# Redesigning a minibinder against an FMN-binding protein

The target is an FMN-binding protein from a Gammaproteobacteria bacterium.

Target sequence: MKRLFSNCVLWLALVSSACADTYQSPEDFLRETFAGTVPKPAVLWLTGAVREQTKAILGHEPSQLRVRYWQQGQRSAWILDEIGKEKPITTGIVIDANRIERIRVLAFRESRGWEVRHSFFTDQFKQRGLTEDQKLDGPIDGISGATLSVRALTNLARLALYFHRQIPATTHVTP

Starting binder: SIKEALKIVDEVLDRYADTNPDVDQVLKEILEEADEKYPDDDYYIDIEKIDDNTYSISLYDKFNNLKESGTFEVTKLLQQ

In silico complex, binder last:
């Protein structure tokens, strides 16, 4: 019962402010990105220097040993989770030639901070790259009242740009 | 299926039972065996740490939709 109870008649309420909202499925995100034919996923192992840099970008240990990605040409797609305040935000990110093509919130699971899904915020990431010290190469204006969600998305954007640099060049598929 | 993935887990854990192995290396081996058994574009398996001894294992389709999940413990790796 995730949604919906608008209910005038019910003074009750449960609040379902804790529902997860899915704004776009992973399948739809990938099909949109790759024009219908989604490439075979590949794996980036989070070991060694990649693991340490992931930890530095996120500010905590990653819980997974590897991440999946989808690569075609100069583009890679990433579907990554990061906790905003208490629950994960699922974000789809497309990198093209080391710059962000698109970032989009796919699912949001908290009652506050959902404003980060709007294009006013997400469009700021378009064409951003990563500096040598793993920061975005330009500022992102935050959203009052959504600081933790802004941080989560900003860190995921940095992470996807970093990950894109770690995967093989596109002329050959390398394990 | 998650049943087949958990069978791989059990087989690999049994291989290293009581040897006090590097747990991350054992988990990597499980994932590599799972990759070999799931053809391109059908399903793939991932593992996530829940706590010191407990992990989730999840089955995803090629579009990253979660299809099934389970949990397992790695306590049998430790001889006491």
């Amino acid at each position: 019962m995730k949604r919906l109870f608008s209910n005038c008649v019910l003074w009750l309420a449960l609040v379902s402010s804790a529902c997860a909202d899915t704004y776009q499925s992973p399948e739809d995100f990938l099909r949109e990105t790759f024009a219908g034919t989604v490439p075979k996923p590949a794996v980036l192992w989070l070991t060694g220097a990649v693991r340490e840099q992931t930890k530095a970008i996120l500010g905590h240990e990653p819980s997974q040993l590897r991440v999946r990605y989808w690569q075609q040409g100069q583009r890679s797609a990433w579907i990554l989770d990061e906790i905003g305040k208490e629950k994960p935000i699922t974000t789809g990110i497309v990198i093209d030639a080391n710059r962000i093509e698109r970032i989009r919130v796919l699912a949001f699971r908290e009652s506050r901070g959902w404003e980060v899904r709007h294009s006013f915020f997400t469009d700021q990431f378009k064409q951003r790259g990563l500096t040598e010290d793993q920061k975005l190469d330009g500022p992102i204006d935050g959203i009052s009242g959504a600081t933790l969600s802004v941080r989560a998305l900003t860190n995921l954007a940095r992470l996807a740009l970093y990950f894109h640099r770690q995967i093989p060049a596109t002329t050959h598929v390398t394990p | 299926s998650i049943k087949e993935a958990l069978k791989i887990v059990d087989e690999v854990l049994d291989r290293y039972a009581d040897t006090n192995p590097d747990v991350d290396q054992v988990l990597k081996e499980i994932l590599e065996e799972a990759d070999e058994k799931y053809p391109d574009d059908d399903y793939y398996i991932d593992i996530e740490k829940i706590d010191d001894n407990t992990y989730s294992i999840s089955l995803y389709d090629k579009f990253n939709n979660l299809k099934e999940s389970g949990t397992f413990e790695v306590t049998k790796l430790l001889q006491q």

Every structure and binding effect described here comes from computer prediction rather than measurement.

## Mutant 1

What would you expect from applying D24W+L27F+Y44T+F63W to the binder? Expect weaker binding, so the starting design remains the running best. On the binder's second helix, W24 still rests against target L65, but F27 only grazes it. Strand residue T44 keeps its contact with target R68, and loop residue W63 meets target E27, R31 and V38, as phenylalanine did. The larger rings find no new partners.

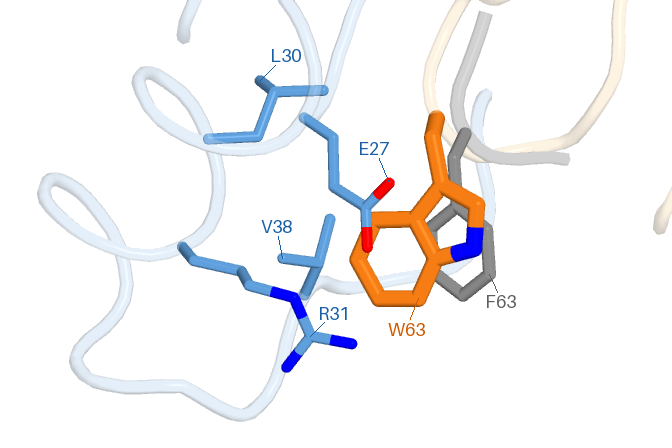
F63W near target E27, L30, R31 and V38, with the old side chain gray, the new one orange and target residues blue. Here and below, any dashes link polar atoms that lie close in one sampled model; the discussion ignores those that don't recur across predictions.

## Mutant 2

If we make D24N+F63Y, do we lose predicted affinity? No, we gain it, and this becomes the running best. Binder Y63 keeps phenylalanine's contacts and adds a hydrogen bond to target R31, plausibly through its hydroxyl. N24 stays on target L65, while a shift in pose brings binder K28 against target T47 and binder I47 against target L65. The hydrogen bond is an appealing explanation, though either substitution could contribute.

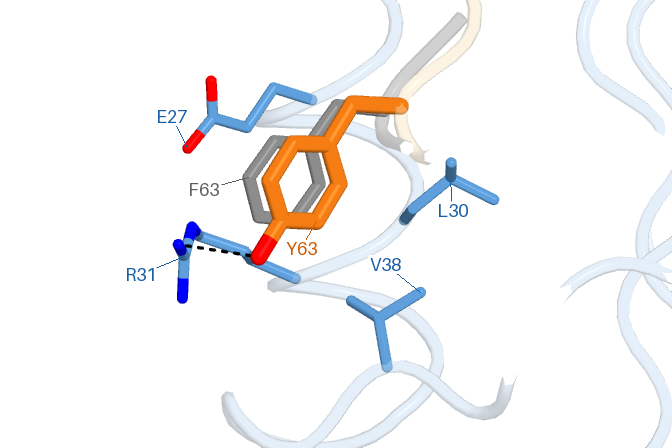
F63Y beside target E27, L30, R31 and V38.

## Mutant 3

Is this binder improved by L31I+I47T+E48L+K49V? It appears not; predicted binding worsens sharply, with no reliable placement on the target. Binder L31 had nestled against target W45, L65 and R66, and I47 against target L65. Binder E48 and the K49 backbone had hydrogen-bonded to target S63. Reshaping the hydrophobic contacts while removing a polar one may disturb too much at once.

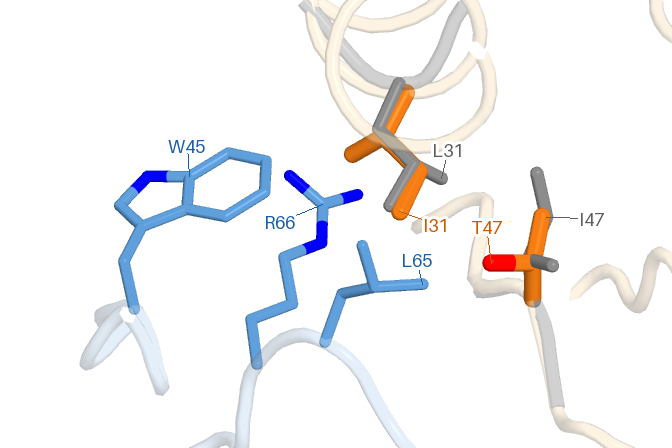
L31I+I47T laid onto the earlier pose, near target W45, L65 and R66.

## Mutant 4

Is it fair to say that L27F+E48A+Y63K outperforms the running best? No, it is predicted to fall far short. Binder F27 still touches target L65, but A48 loses the hydrogen bond to target S63. K63 retains only target E27, giving up R31 and V38, and other contacts vanish as the pose moves. A flexible, positive side chain probably substitutes poorly for a ring beside an arginine.

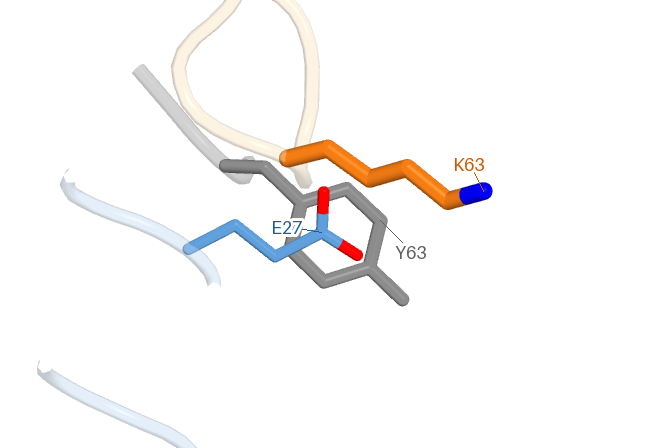
Y63K beside target E27.

## Mutant 5

What should we expect from L31F+K49Y+Y63M? Expect much weaker binding. Binder F31 keeps leucine's partners, and Y49 keeps the backbone bond to target S63. M63 preserves tyrosine's packing but loses its hydrogen bond to target R31. The binder also shifts, its helix losing contacts with target W45, T47 and L65, perhaps to accommodate the bulkier F31.

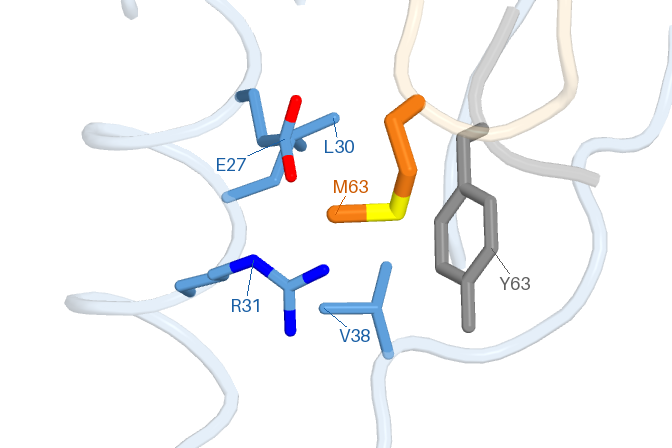
Y63M among target E27, L30, R31 and V38.

## Mutant 6

Does L27D+L31A+Y63D cost us predicted affinity? Yes, it falls steeply, and no convincing complex forms. The binder's two leucines had covered target L65, with L31 also reaching target W45. Aspartate puts charge by that greasy patch, and alanine leaves space unfilled. Binder D63 also replaces the ring with a short acid near target E27, which may repel it.

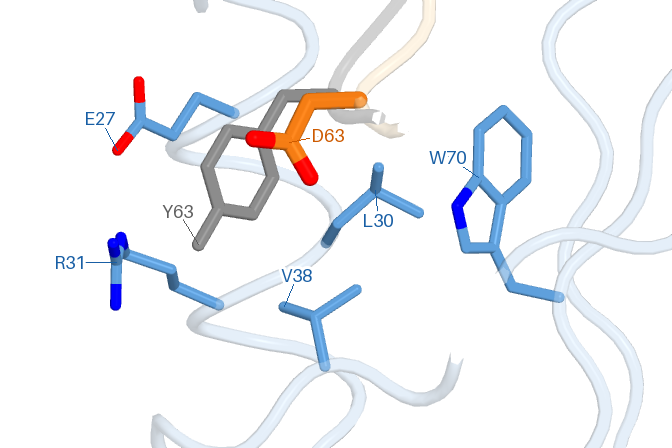
Y63D laid onto the earlier pose, near target E27, L30, R31, V38 and W70.

## Mutant 7

Does N24V+K28Y+I45Y+Y63E improve the binder? It appears not; the prediction is far worse and the pose uncertain. Binder N24 and K28 had lain against target L65, W45 and T47, while the I45 backbone bonded to target R66. Two new tyrosines might crowd this region, and E63 again trades the ring for an acid.

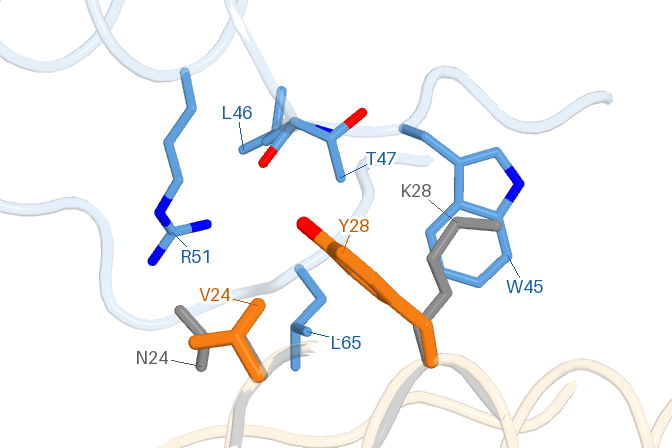
K28Y+N24V laid onto the earlier pose, near target W45, L46, T47, R51 and L65.

## Mutant 8

Can we say that Y44F+K62E+N64G beats the running best? No, it is predicted to underperform. Binder F44 adds target R66 to its neighbors, and E62 keeps the backbone bond to target W70. However, G64 barely reaches that tryptophan, and binder I47 leaves target L65. Glycine may loosen the loop as well as removing a side chain.

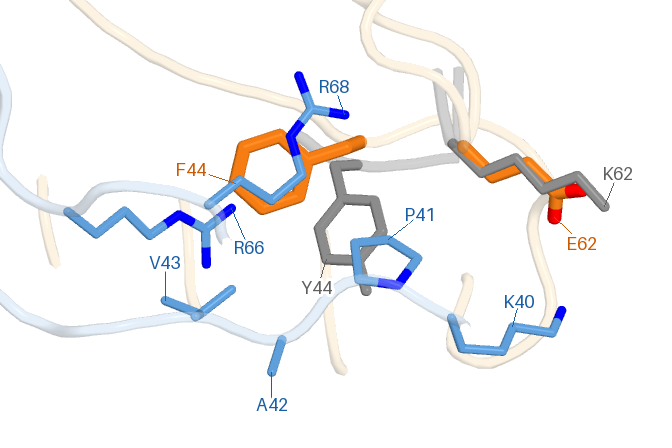
Y44F+K62E near target K40, P41, V43, R66 and R68.

## Mutant 9

What would you expect of K28M+I30V+N65Q+T75E? Expect stronger binding, so all four carry forward. Binder M28 takes over lysine's place on target W45 and T47, where an uncharged, flexible chain plausibly suits the aromatic surface. The longer Q65 settles against target P26, which asparagine only brushed. Binder V30 and E75 make no lasting target contact, and L27 loses its hold on target L65.

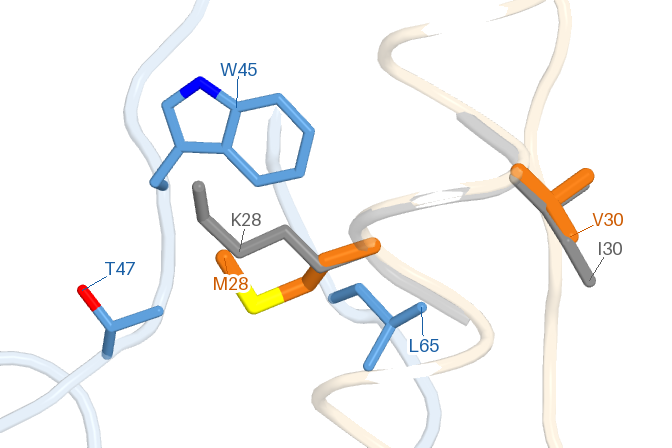
K28M+I30V with target W45, T47 and L65.

## Mutant 10

If we make L6H+N24E+D41F+E48L, does predicted affinity drop? Yes, heavily. Binder E24 gains a salt bridge to target R51, F41 lies against target K40 and P41, and L48 still touches target Q64. H6 loses a faint contact with target C8, and the pose shifts. These contacts do not explain so large a loss.

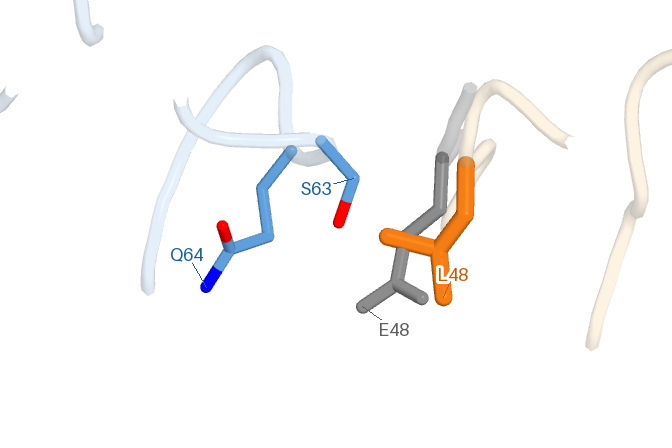
E48L beside target S63 and Q64.

## Mutant 11

Is the binder improved by I45V+Y60E+N64S? It appears so in the prediction, and this is the new running best. Binder E60 forms a salt bridge with target R68, which tyrosine hardly touched. S64 hydrogen-bonds to the same arginine while staying on target W70, and V45 preserves the backbone bond to target R66. In the shifted pose, binder Q65 also bonds to the target E27 backbone. Better polar pairing may underlie the gain.

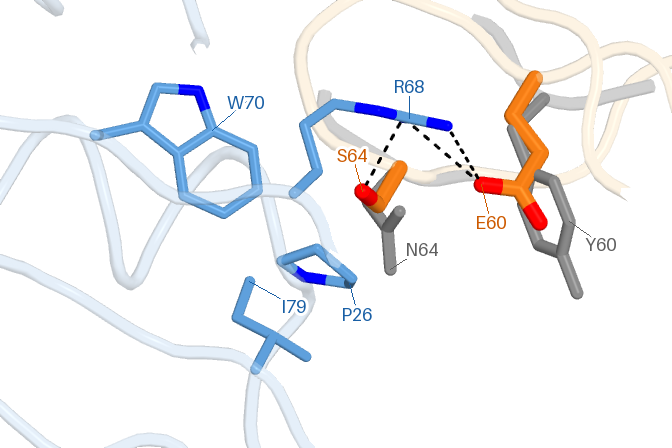
N64S+Y60E near target P26, R68, W70 and I79.

## Mutant 12

Would Y44H+K49N+D61N outperform the running best? No, its predicted binding is far weaker. Binder H44 loses target P41, and N61 loses a slight contact with target R68, although N49 keeps its backbone bond. As the pose moves, binder D46 and E60 both lose their salt bridges to target R68, and E60 approaches the like-charged target E27. That poorer charge matching may be costly.

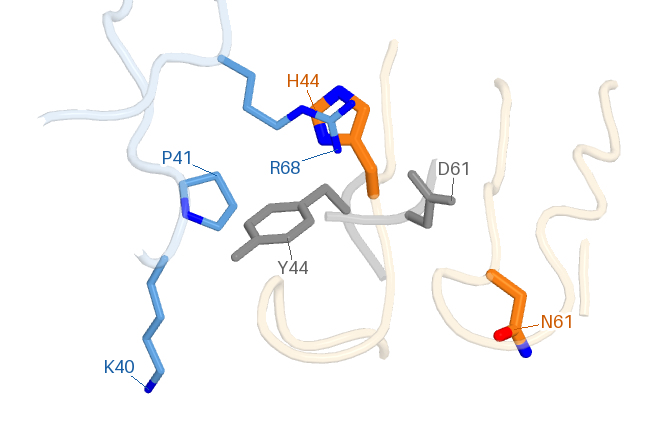
Y44H+D61N near target K40, P41 and R68.

## Mutant 13

What would you expect from S69T+E73Q? Expect much weaker binding. Both sit on the binder's third strand, without steady target contact before or after. Yet the pose shifts, breaking binder E60's salt bridge to target R68 and pulling binder Y44 and K62 off target P41. The effect seems indirect, and its cause is unclear.

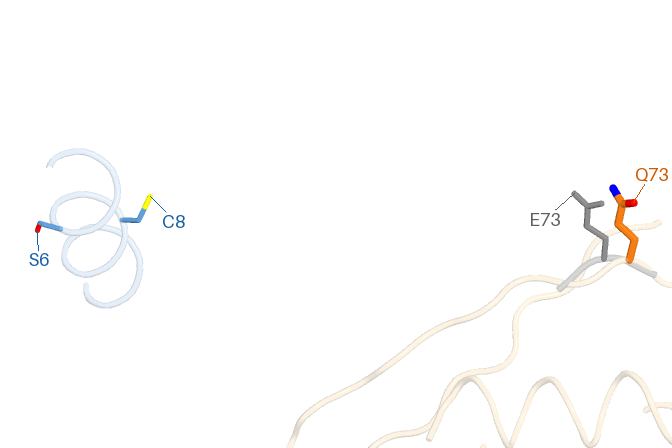
E73Q with target S6 and C8.

## Mutant 14

Do we lose predicted affinity with L27M+D41Y+Q65R+T71W? Yes, a great deal, and no dependable pose emerges. Binder Q65 had fitted against target P26 and the E27 backbone, and D41 against target K40; L27 and T71 had little or no contact. Bulkier loop residues may fit poorly, and tyrosine removes a negative charge beside the target's lysine.

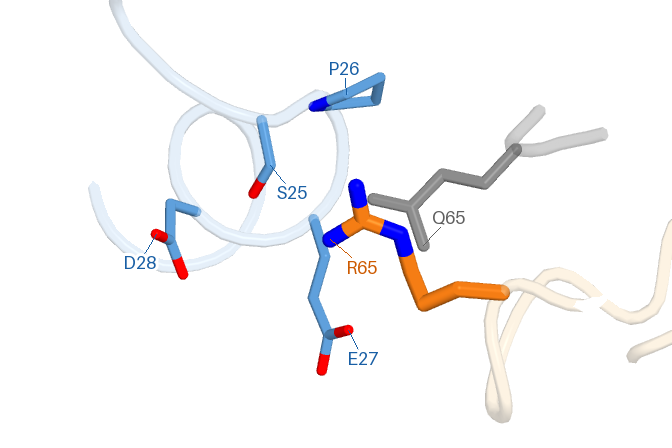
Q65R laid onto the earlier pose, near target S25, P26, E27 and D28.

## Mutant 15

Does S56K+Q79N make a better binder? It appears not; predicted binding is about the same, and the running best stands. Neither position, on the second strand or in the tail, holds the target before or after. Binder D46 trades its salt bridges for a hydrogen bond to target Q64, and binder E48 loses its bond to target S63, with little net effect.

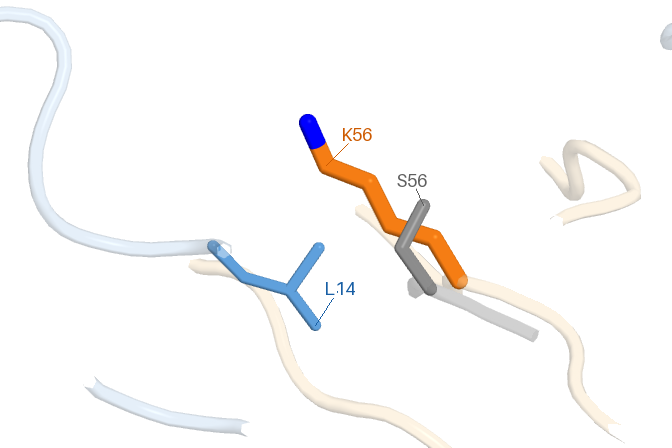
S56K with target L14.

## Mutant 16

Is it true that Y44A+D46L+K49L+G70V surpasses the running best? No, it is predicted to do far worse and cannot be placed with confidence. Binder A44 lacks the ring that met target P41 and R68, and L46 cannot replace aspartate's salt bridges to target R66 and R68. Binder K49 had bonded through its backbone, and G70 had no steady contact. Stripping the first strand of arginine partners is a plausible cause.

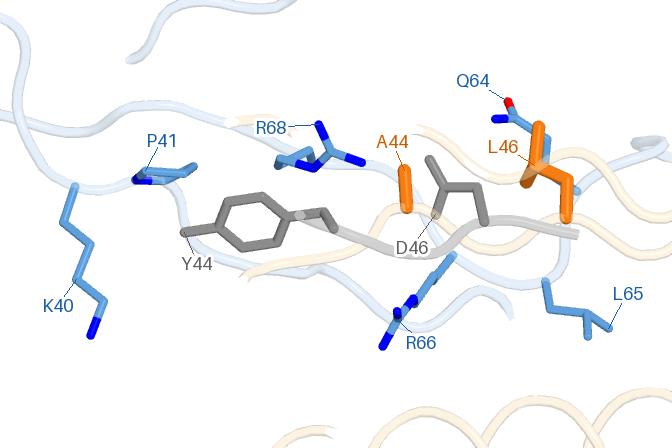
D46L+Y44A laid onto the earlier pose, near target K40, P41, Q64, L65, R66 and R68.

## Mutant 17

What would you expect from A17K+I47V? Expect stronger binding, and both are kept. Binder loop residue K17 has no steady target contact, and V47 skims target S63, Q64 and L65 as isoleucine did. Elsewhere, binder D41 gains target P41 and a backbone bond to target R68, while binder Y44 moves onto target V43. Binder D46 and E60 lose their salt bridges to that arginine, so the benefit may come from subtle reseating.

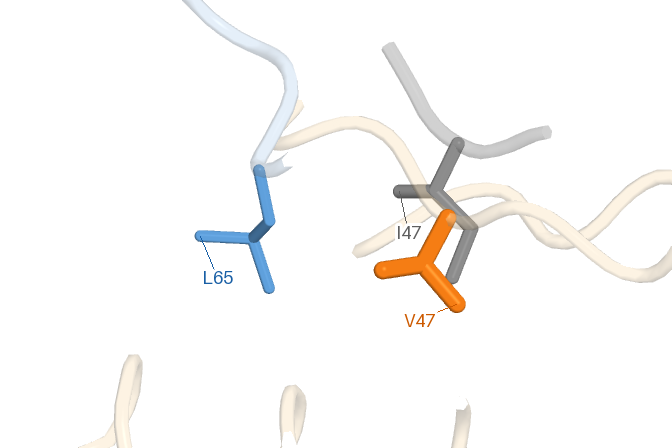
I47V beside target L65.

## What this target wants

Mutant 17, combining the substitutions of mutants 2, 9, 11 and 17, is the best overall. It is predicted to bind far better than the start, with a confidently modelled interface.

Final binder: SIKEALKIVDEVLDRYKDTNPDVNQVLMEVLEEADEKYPDDDYYVDVEKIDDNTYSISLEDKYSQLKESGTFEVEKLLQQ

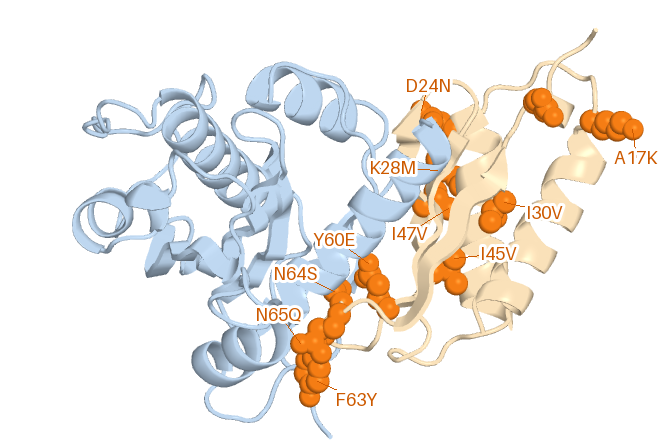
The final complex, with the target pale blue, the binder pale orange and side chains changed from the start as orange spheres.

The predictions favor a binder helix that covers target W45 and L65 with medium-sized hydrophobic side chains, M28 and L31. They favor acids at binder 35 and 46 for target R66, and at 41 for target K40. Along the first strand, binder Y44 lies against target V43, R66 and R68, E48 bonds to target S63, and positions 45 and 49 supply backbone hydrogen bonds.

In the binder's loop, the preferred residues are tyrosine at 63, for packing and a hydrogen bond to target R31, serine at 64 for target R68 and W70, and glutamine at 65 for target P26 and E27.

Since substitutions always came in groups, individual preferences remain inferences. Still, the predictions argue against charged residues at binder 63, replacing L31 or Y44, and nonpolar residues at 41, 46 or 48. They also caution that an extra salt bridge need not help, and that changes away from the interface need not be harmless.